# Side-chain swaps in a minibinder against an archaeal methyltransferase domain

A leucine on a helix, flanked by a tyrosine and an arginine, marks this binding site on an archaeal methyltransferase domain-containing protein. Beside it, neighbouring strands offer valines and a phenylalanine, and loops add a partly charged rim.

Target sequence: MEMNPLEQYPHHKEILTNLFERVDTEKEYTILDAGSGKTSLYFLTTHFPHSVISAIVYPGDTRKIESIRRHVHASNFSLRELDIQELEPERSFDIVLAHLLLGEAAKFGGNTFENVLHALFKIRTRYLVIVDVLDDPEVKYGMLLRSIAETGTAEHVVSVEKYVGFLILKER

Starting binder sequence: MKKIKSSKEISEMISSLIDLLENPNDDDFLEFIKEFGFSVDDIAKALSIYFDVKKQSDGDDEEFREKAEKKLQEFFDEQ

Structure prediction before any mutation:
Amino acid sequence: MEMNPLEQYPHHKEILTNLFERVDTEKEYTILDAGSGKTSLYFLTTHFPHSVISAIVYPGDTRKIESIRRHVHASNFSLRELDIQELEPERSFDIVLAHLLLGEAAKFGGNTFENVLHALFKIRTRYLVIVDVLDDPEVKYGMLLRSIAETGTAEHVVSVEKYVGFLILKER
Amino acid sequence: MKKIKSSKEISEMISSLIDLLENPNDDDFLEFIKEFGFSVDDIAKALSIYFDVKKQSDGDDEEFREKAEKKLQEFFDEQ
Repeated sequence: MEMNPLEQYPHHKEILTNLFERVDTEKEYTILDAGSGKTSLYFLTTHFPHSVISAIVYPGDTRKIESIRRHVHASNFSLRELDIQELEPERSFDIVLAHLLLGEAAKFGGNTFENVLHALFKIRTRYLVIVDVLDDPEVKYGMLLRSIAETGTAEHVVSVEKYVGFLILKER
Repeated sequence: MKKIKSSKEISEMISSLIDLLENPNDDDFLEFIKEFGFSVDDIAKALSIYFDVKKQSDGDDEEFREKAEKKLQEFFDEQ
């Protein structure tokens, strides 16, 4: 018997649950899972059964795609290979989740972290939810905090173990 | 130093934290956390306070600063 992704990663379950406790899960939203993986997508599909979820995975990341298909069996999502920097600018969402995306972007080197951060904050959305590792020196939290302050506010900031999460209300 | 902090030492730490948050330098944020021994939970709570006060202050920098320092002092005094 195989544990579901939230049972396998209880700290991620806890921080995502805490971040979204202020969001009415019975409403129908359009949700973007930016830099999707089995844990974030399993959470979104089970926590928001009435919502439509667009999941994007970096092009060519076949291991993530296979992991999602093995563990996420819901019918309320679509999966697309897309670099978030290339997301159609006319697309808008009610909620955007970036779970461990900035940390992964930072590992690419160069300006990838900054470009992904900029792309995230350009997305037309009411809520932007970001989860990452606080003491990761590659994650530039100064840039993140400045981006939050310039475009909205963090309505909820939580931590579980080494993870920090922001529920950002965009004022745009 | 880190084991025992007077209210003045806490006030100076808070002033430094607010300065960093208003003008963050990527290299300085993590060093600040390490230097002052903040737990992840302490930082998350401090950030929550900062953003709450910033939202409430409607762009008045002096009102924001006074209120943020007061609320952060109350928080860190409980630590």

All structures and binding changes here are computed by a model that evaluates predicted interfaces, and none is measured.

The binder has 79 residues, so every residue numbered above 100 below belongs to the target. The target's leucine, Leu145, initially meets Phe29 from the binder's second helix and Leu47 and Phe51 from its third. The third helix also crosses the target's strands, while Pro24 and Asp26, in the loop after the first helix, lie against the target's helical region. Each candidate is made from the baseline, the best design so far, and compared with it.

1. Swapping Asn23 to Thr and Ala44 to Phe makes predicted binding much weaker. In the baseline, Asn23 on the first helix only grazes the target's Arg146, while Ala44 on the third rests against Val158. The candidate cannot be placed reliably, so its contacts are unknown. A phenyl ring may not fit where a methyl group meets the strand, although the two swaps are not separated. Neither is kept.

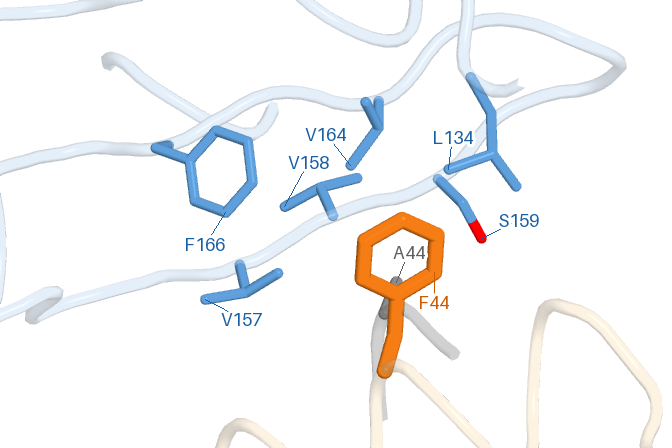
Ala44 to Phe, with the old side chain in gray, the new one in orange and target residues, including Val157, Val158 and Phe166, in blue. Only one of the repeated predictions is pictured each time, with dashes for its possible hydrogen bonds; some don't hold up in repeat predictions, and the text doesn't count them.

2. Pro24 to Thr with Asp41 to Ser gives a large predicted loss. Pro24 lies against the target's Gly142 and Arg146, with a backbone hydrogen bond to the latter, whereas Thr24 hardly reaches Arg146. On the third helix, Ser41 drops the hydrogen bond that Asp41 makes to Ser159, and Ala44 leaves Val158. A new bond from Asp26 to the Gly142 backbone apparently cannot offset loosening in both regions. The starting design remains the baseline.

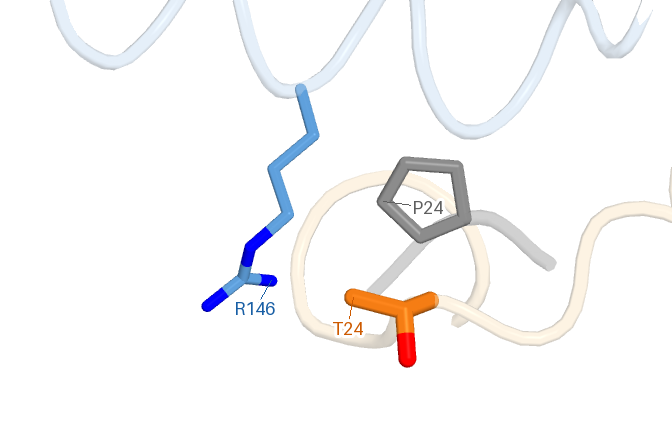
Pro24 to Thr beside the target's Arg146, with the old binder laid onto the new pose.

3. With Ser16 to Ala and Val40 to Asn, the modelled interface improves. Position 16, on the first helix, has no lasting target contact in either form. Val40, on the third, touches the target's Leu134 and Lys162; Asn40 keeps Leu134 and hydrogen bonds to the backbone of Glu161. An amide plausibly suits this loop's available backbone, though Ala16 could also help by favouring a helix. Both swaps are carried forward, even though Ile33 leaves Leu134 and Asp41 loses its bond to Ser159.

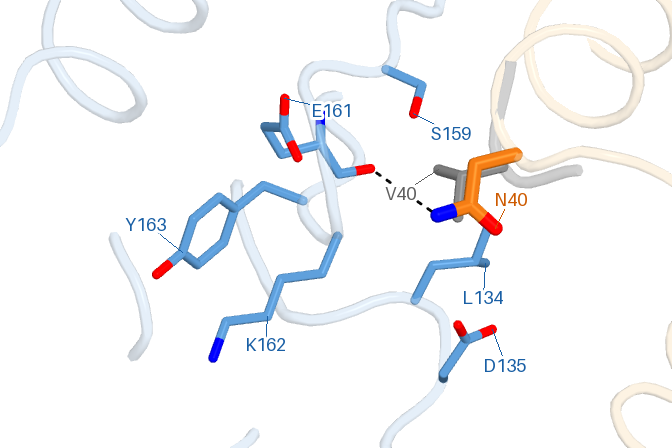
Val40 to Asn among target residues including Leu134, Ser159, Glu161 and Lys162.

4. The candidate carrying Leu30 to Asn and Asn40 to Arg ranks worse. Position 30, on the second helix, trades contact with the target's Pro137 for contact with Asp135 and hydrogen bonds to the backbone of Leu134 and Asp136. Arg40 keeps the Glu161 bond, touches more of the surface and forms a salt bridge with Asp135, while Asp26 leaves Lys140. The added contacts do not explain the result; perhaps stripping water from these polar groups costs more than their bonds return. Both swaps are dropped.

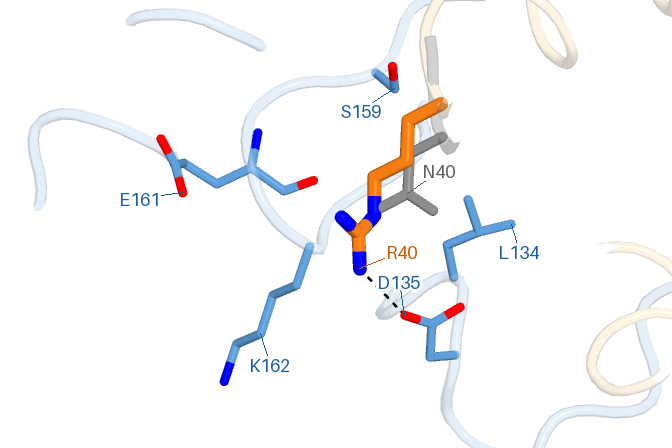
Asn40 to Arg with the target's Leu134, Asp135, Ser159, Glu161 and Lys162.

5. Changing Asn25 to Tyr and Asp26 to Leu weakens predicted binding. Loop position 25 holds no target residue before or after. Asp26 lies against the target's Lys140 and Met143, but Leu26 merely brushes Gly142 and Arg146. Nearby, Pro24, Phe29 and Leu30 lose Gly142, Tyr141 and Pro137, respectively, although Lys34 gains polar links to Leu134 and Asp135. The more hydrophobic loop seems to seat differently, and the baseline stands.

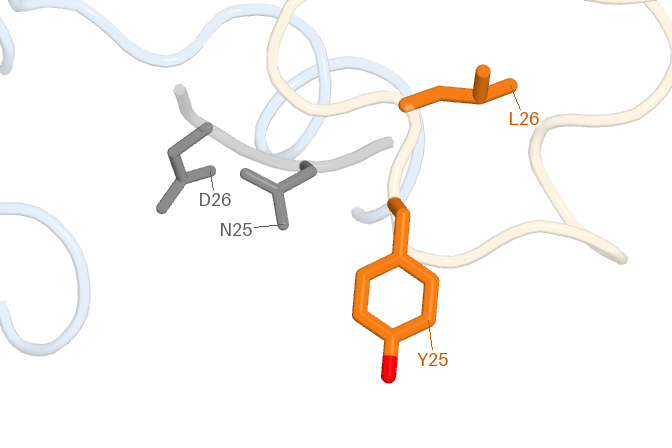
Asp26 to Leu and Asn25 to Tyr, with the old binder laid onto the new pose and no target residue near enough to draw.

6. Pro24 to Gly together with Phe51 to Ile brings a predicted gain. Gly24 gives up the proline's contacts with the target's Gly142 and Arg146. Ile51 retains the ring's partners, Leu145, Ile148, Ala149 and Ala154, and adds Phe166. The binder shifts, bringing Leu21 onto Tyr141 and Leu145 and Tyr50 onto Leu145, while Asp26 leaves Met143, Phe29 leaves Leu145 and Leu30 leaves Pro137. A more flexible loop and a smaller, branched side chain may together let the helices settle around Leu145. This candidate becomes the baseline.

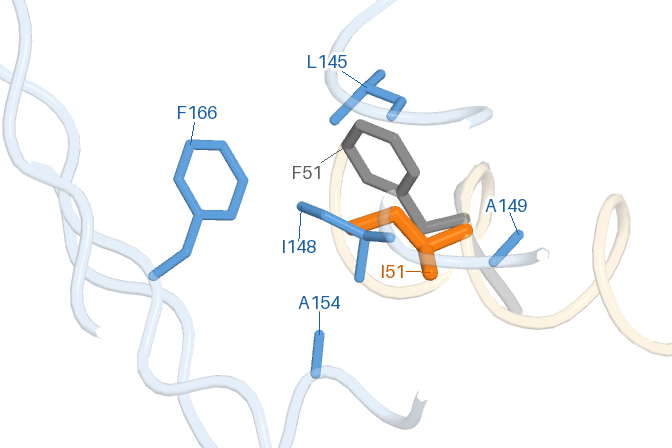
Phe51 to Ile among the target's Leu145, Ile148, Ala149, Ala154 and Phe166, with the old binder laid onto the new pose.

7. After Glu22 to His and Ser48 to Asp, the modelled interface deteriorates sharply. In the baseline, Glu22 on the first helix forms a salt bridge with the target's Arg146, and Ser48 on the third sits against Val157. No dependable arrangement emerges for the candidate. Removing a charge pair and pressing a carboxylate against a valine are both plausible causes, and neither swap is retained.

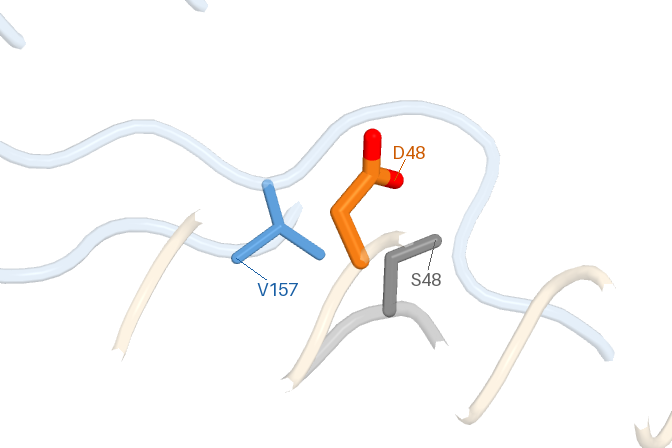
Ser48 to Asp next to the target's Val157.

8. Predicted binding is far weaker with Leu21 to Asp and Tyr50 to Phe. Leu21, on the first helix, covers the target's Tyr141, Gly142 and Leu145; Asp21 instead makes a salt bridge and a backbone hydrogen bond with Arg146. On the third helix, Phe50 still meets Leu145 as the tyrosine does, and elsewhere Leu20 reaches Gly142. The likeliest reading is that polar bonds at the rim cannot replace hydrophobic cover, though the missing hydroxyl may also matter. The baseline is unchanged.

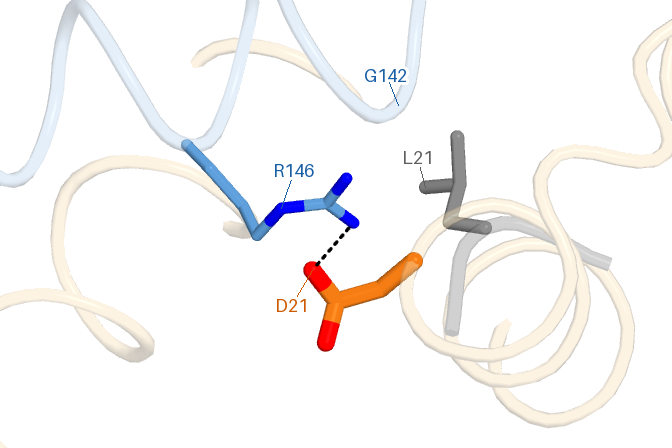
Leu21 to Asp near the target's Gly142 and Arg146, with the old binder laid onto the new pose.

9. Pairing Asn25 to Gln with Leu47 to Ile produces a large predicted loss. Position 25 stays free of steady contact. Leu47 lightly touches the target's Leu145, Val164 and Phe166, and Ile47 sits more firmly on Leu145. However, Ile51 loses Phe166, Lys54 loses Arg146, and Leu21 loses Tyr141 while gaining a backbone bond to Arg146. Branching closer to the helix backbone may disturb the surrounding fit, even with the same side-chain volume. The pair is discarded.

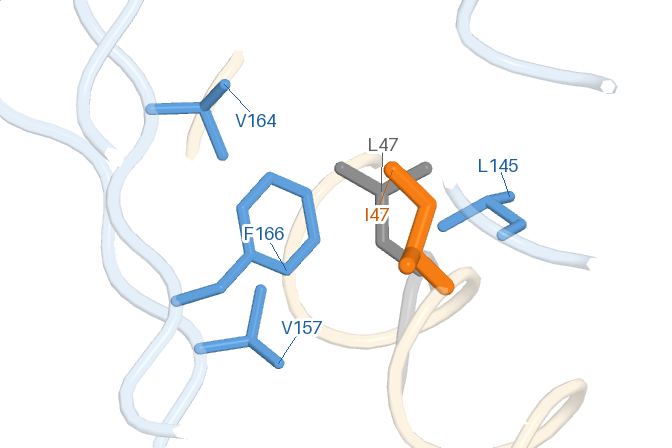
Leu47 to Ile with the target's Leu145, Val157, Val164 and Phe166.

10. Leu30 to Phe plus Tyr50 to Phe ranks worse than the baseline. Leu30 contacts the target's Leu134, and Phe30 extends to Asp135 as well. Phe50 now only skims Leu145, which Tyr50 rests against. A ring beside an acidic residue or thinner cover over Leu145 could be responsible, but the pairing leaves this open. Neither swap goes forward.

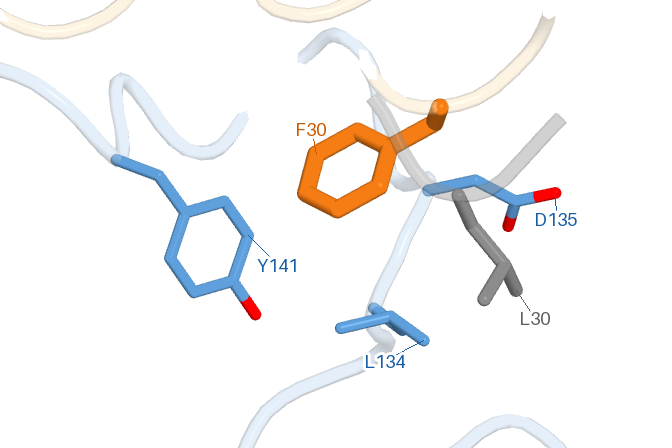
Leu30 to Phe by the target's Leu134, Asp135 and Tyr141, with the old binder laid onto the new pose.

11. Swapping Leu47 to Asn and Lys54 to Met leaves predicted binding much weaker. Lys54, on the third helix, lies along the target's Arg146 and Ala149 despite the arginine's like charge. Methionine would remove that repulsion, but Asn47 would put an amide near Leu145, Val164 and Phe166. That polar group in a hydrophobic setting is the more natural suspect, though the candidate has no trustworthy placement to check. The baseline stays.

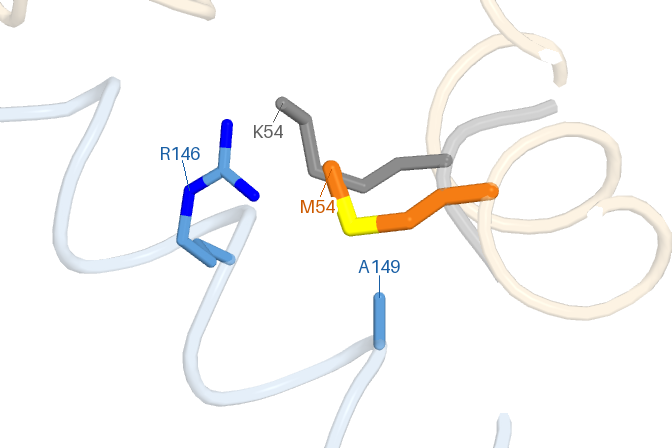
Lys54 to Met alongside the target's Arg146 and Ala149.

12. With Leu20 to Asp and Asp27 to Thr, predicted binding is stronger. Position 20 on the first helix has no persistent target contact, and loop position 27 just brushes the target's Pro137 in both forms. The one addition is that Asp26 settles against Pro137. Contacts explain little here, although removing a negative charge near the target's acidic loop might help. Both swaps join the baseline.

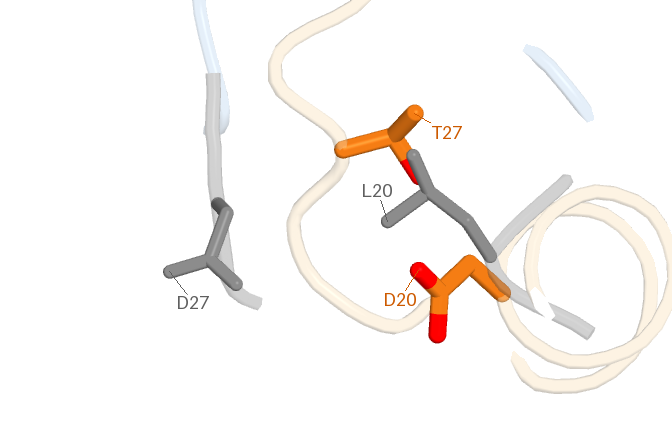
Asp27 to Thr and Leu20 to Asp, with the old binder laid onto the new pose and no target residue within drawing range.

13. The candidate with Leu30 to Tyr and Tyr50 to Asp ranks far worse. The baseline sets Leu30 against the target's Leu134 and Asp135, and Tyr50 against Leu145; the candidate finds no convincing bound position. Tyr30 may crowd the target's loop, while Asp50 would replace an aromatic surface with a charge beside a leucine. Both are set aside.

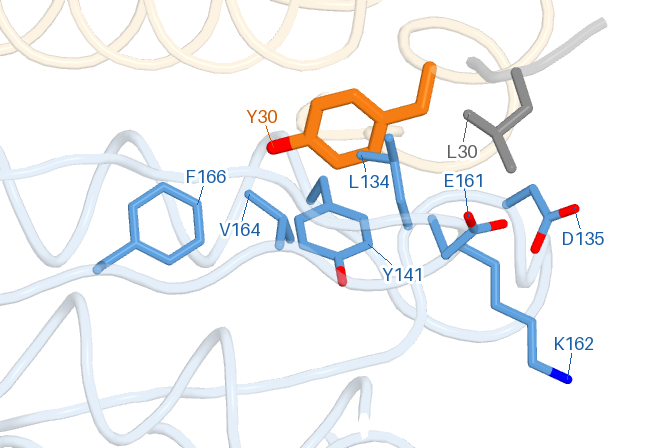
Leu30 to Tyr near target residues including Leu134, Asp135 and Tyr141, with the candidate laid onto the earlier design's pose.

14. Ile14 to Val with Asn23 to Asp leaves predicted binding about the same. Both positions are on the first helix, and neither engages the target steadily before or after. Modest changes outside the contact surface appear to be tolerated here, and the baseline is retained.

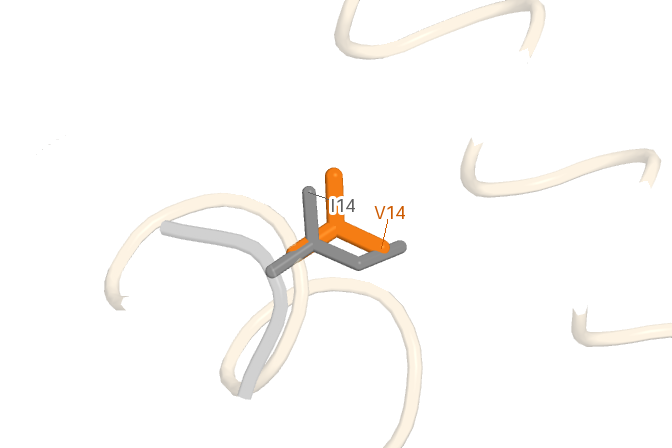
Ile14 to Val, with no target residue close enough to draw.

15. Combining Asn23 to Asp and Lys54 to Ile yields no clear predicted gain or loss. Position 23 again has no steady partner. Ile54 keeps the lysine's contacts with the target's Arg146 and Ala149 and adds Leu145, while Lys55 gains a hydrogen bond to the Ala149 backbone. The lysine's carbon chain may already supply most of the useful surface at position 54. The swaps are not adopted.

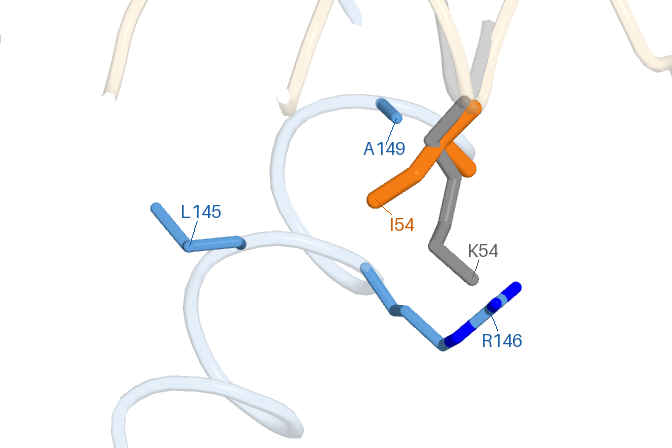
Lys54 to Ile with the target's Leu145, Arg146 and Ala149.

16. The modelled interface holds level with Asn23 to Asp and Ile33 to Val. Neither position 23 nor position 33, on the second helix, keeps a regular target contact in either design, which fits the neutral result. The baseline remains in place.

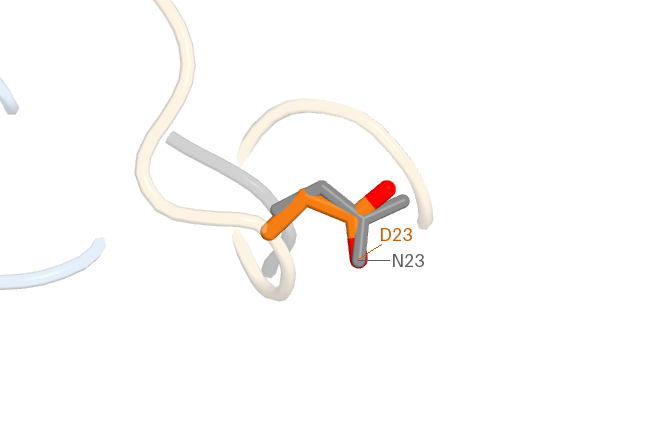
Asn23 to Asp, with no target residue near enough to show.

The best design overall is candidate 12, which has a confidently predicted interface and ranks far better than the start. It carries Ser16 to Ala, Leu20 to Asp, Pro24 to Gly, Asp27 to Thr, Val40 to Asn and Phe51 to Ile.

Final binder sequence: MKKIKSSKEISEMISALIDDLENGNDTDFLEFIKEFGFSNDDIAKALSIYIDVKKQSDGDDEEFREKAEKKLQEFFDEQ

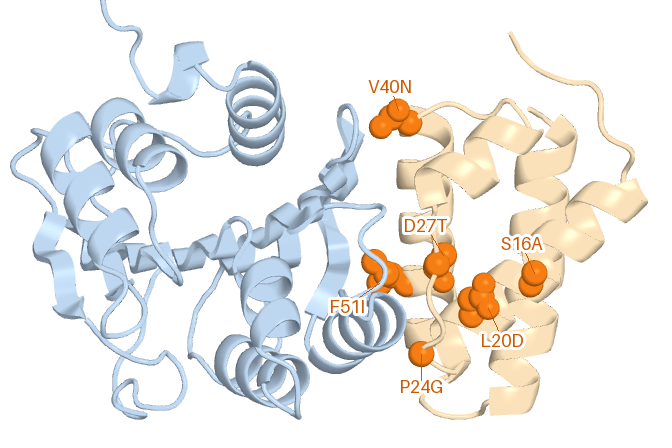
The whole final complex, with the target in pale blue, the binder in pale orange and side chains that differ from the start as orange spheres.

Because the swaps come in pairs, preferences at single positions are inferences. Above all, the predictions favour hydrophobic cover around the target's Leu145: binder leucines at 21 and 47, tyrosine at 50, and an isoleucine at 51 that reaches Phe166. They favour small side chains at 44 and 48 against the strand valines, and Phe29 and Leu30 over Leu134. At the rim, they favour a short amide at 40 that bonds to Ser159 and the Glu161 backbone, a glycine at 24, and possibly an acid at 22 near Arg146. Position 54 accepts either lysine or isoleucine.

The predictions disfavour charges or amides in the hydrophobic cover, isoleucine at 47, bulk at 44, an acid at 48, an amide or aromatic ring at 30, and hydrophobic replacements at 25 and 26. Extra hydrogen bonds and salt bridges bring no predicted gain in the candidates that give up Leu21 or Leu30.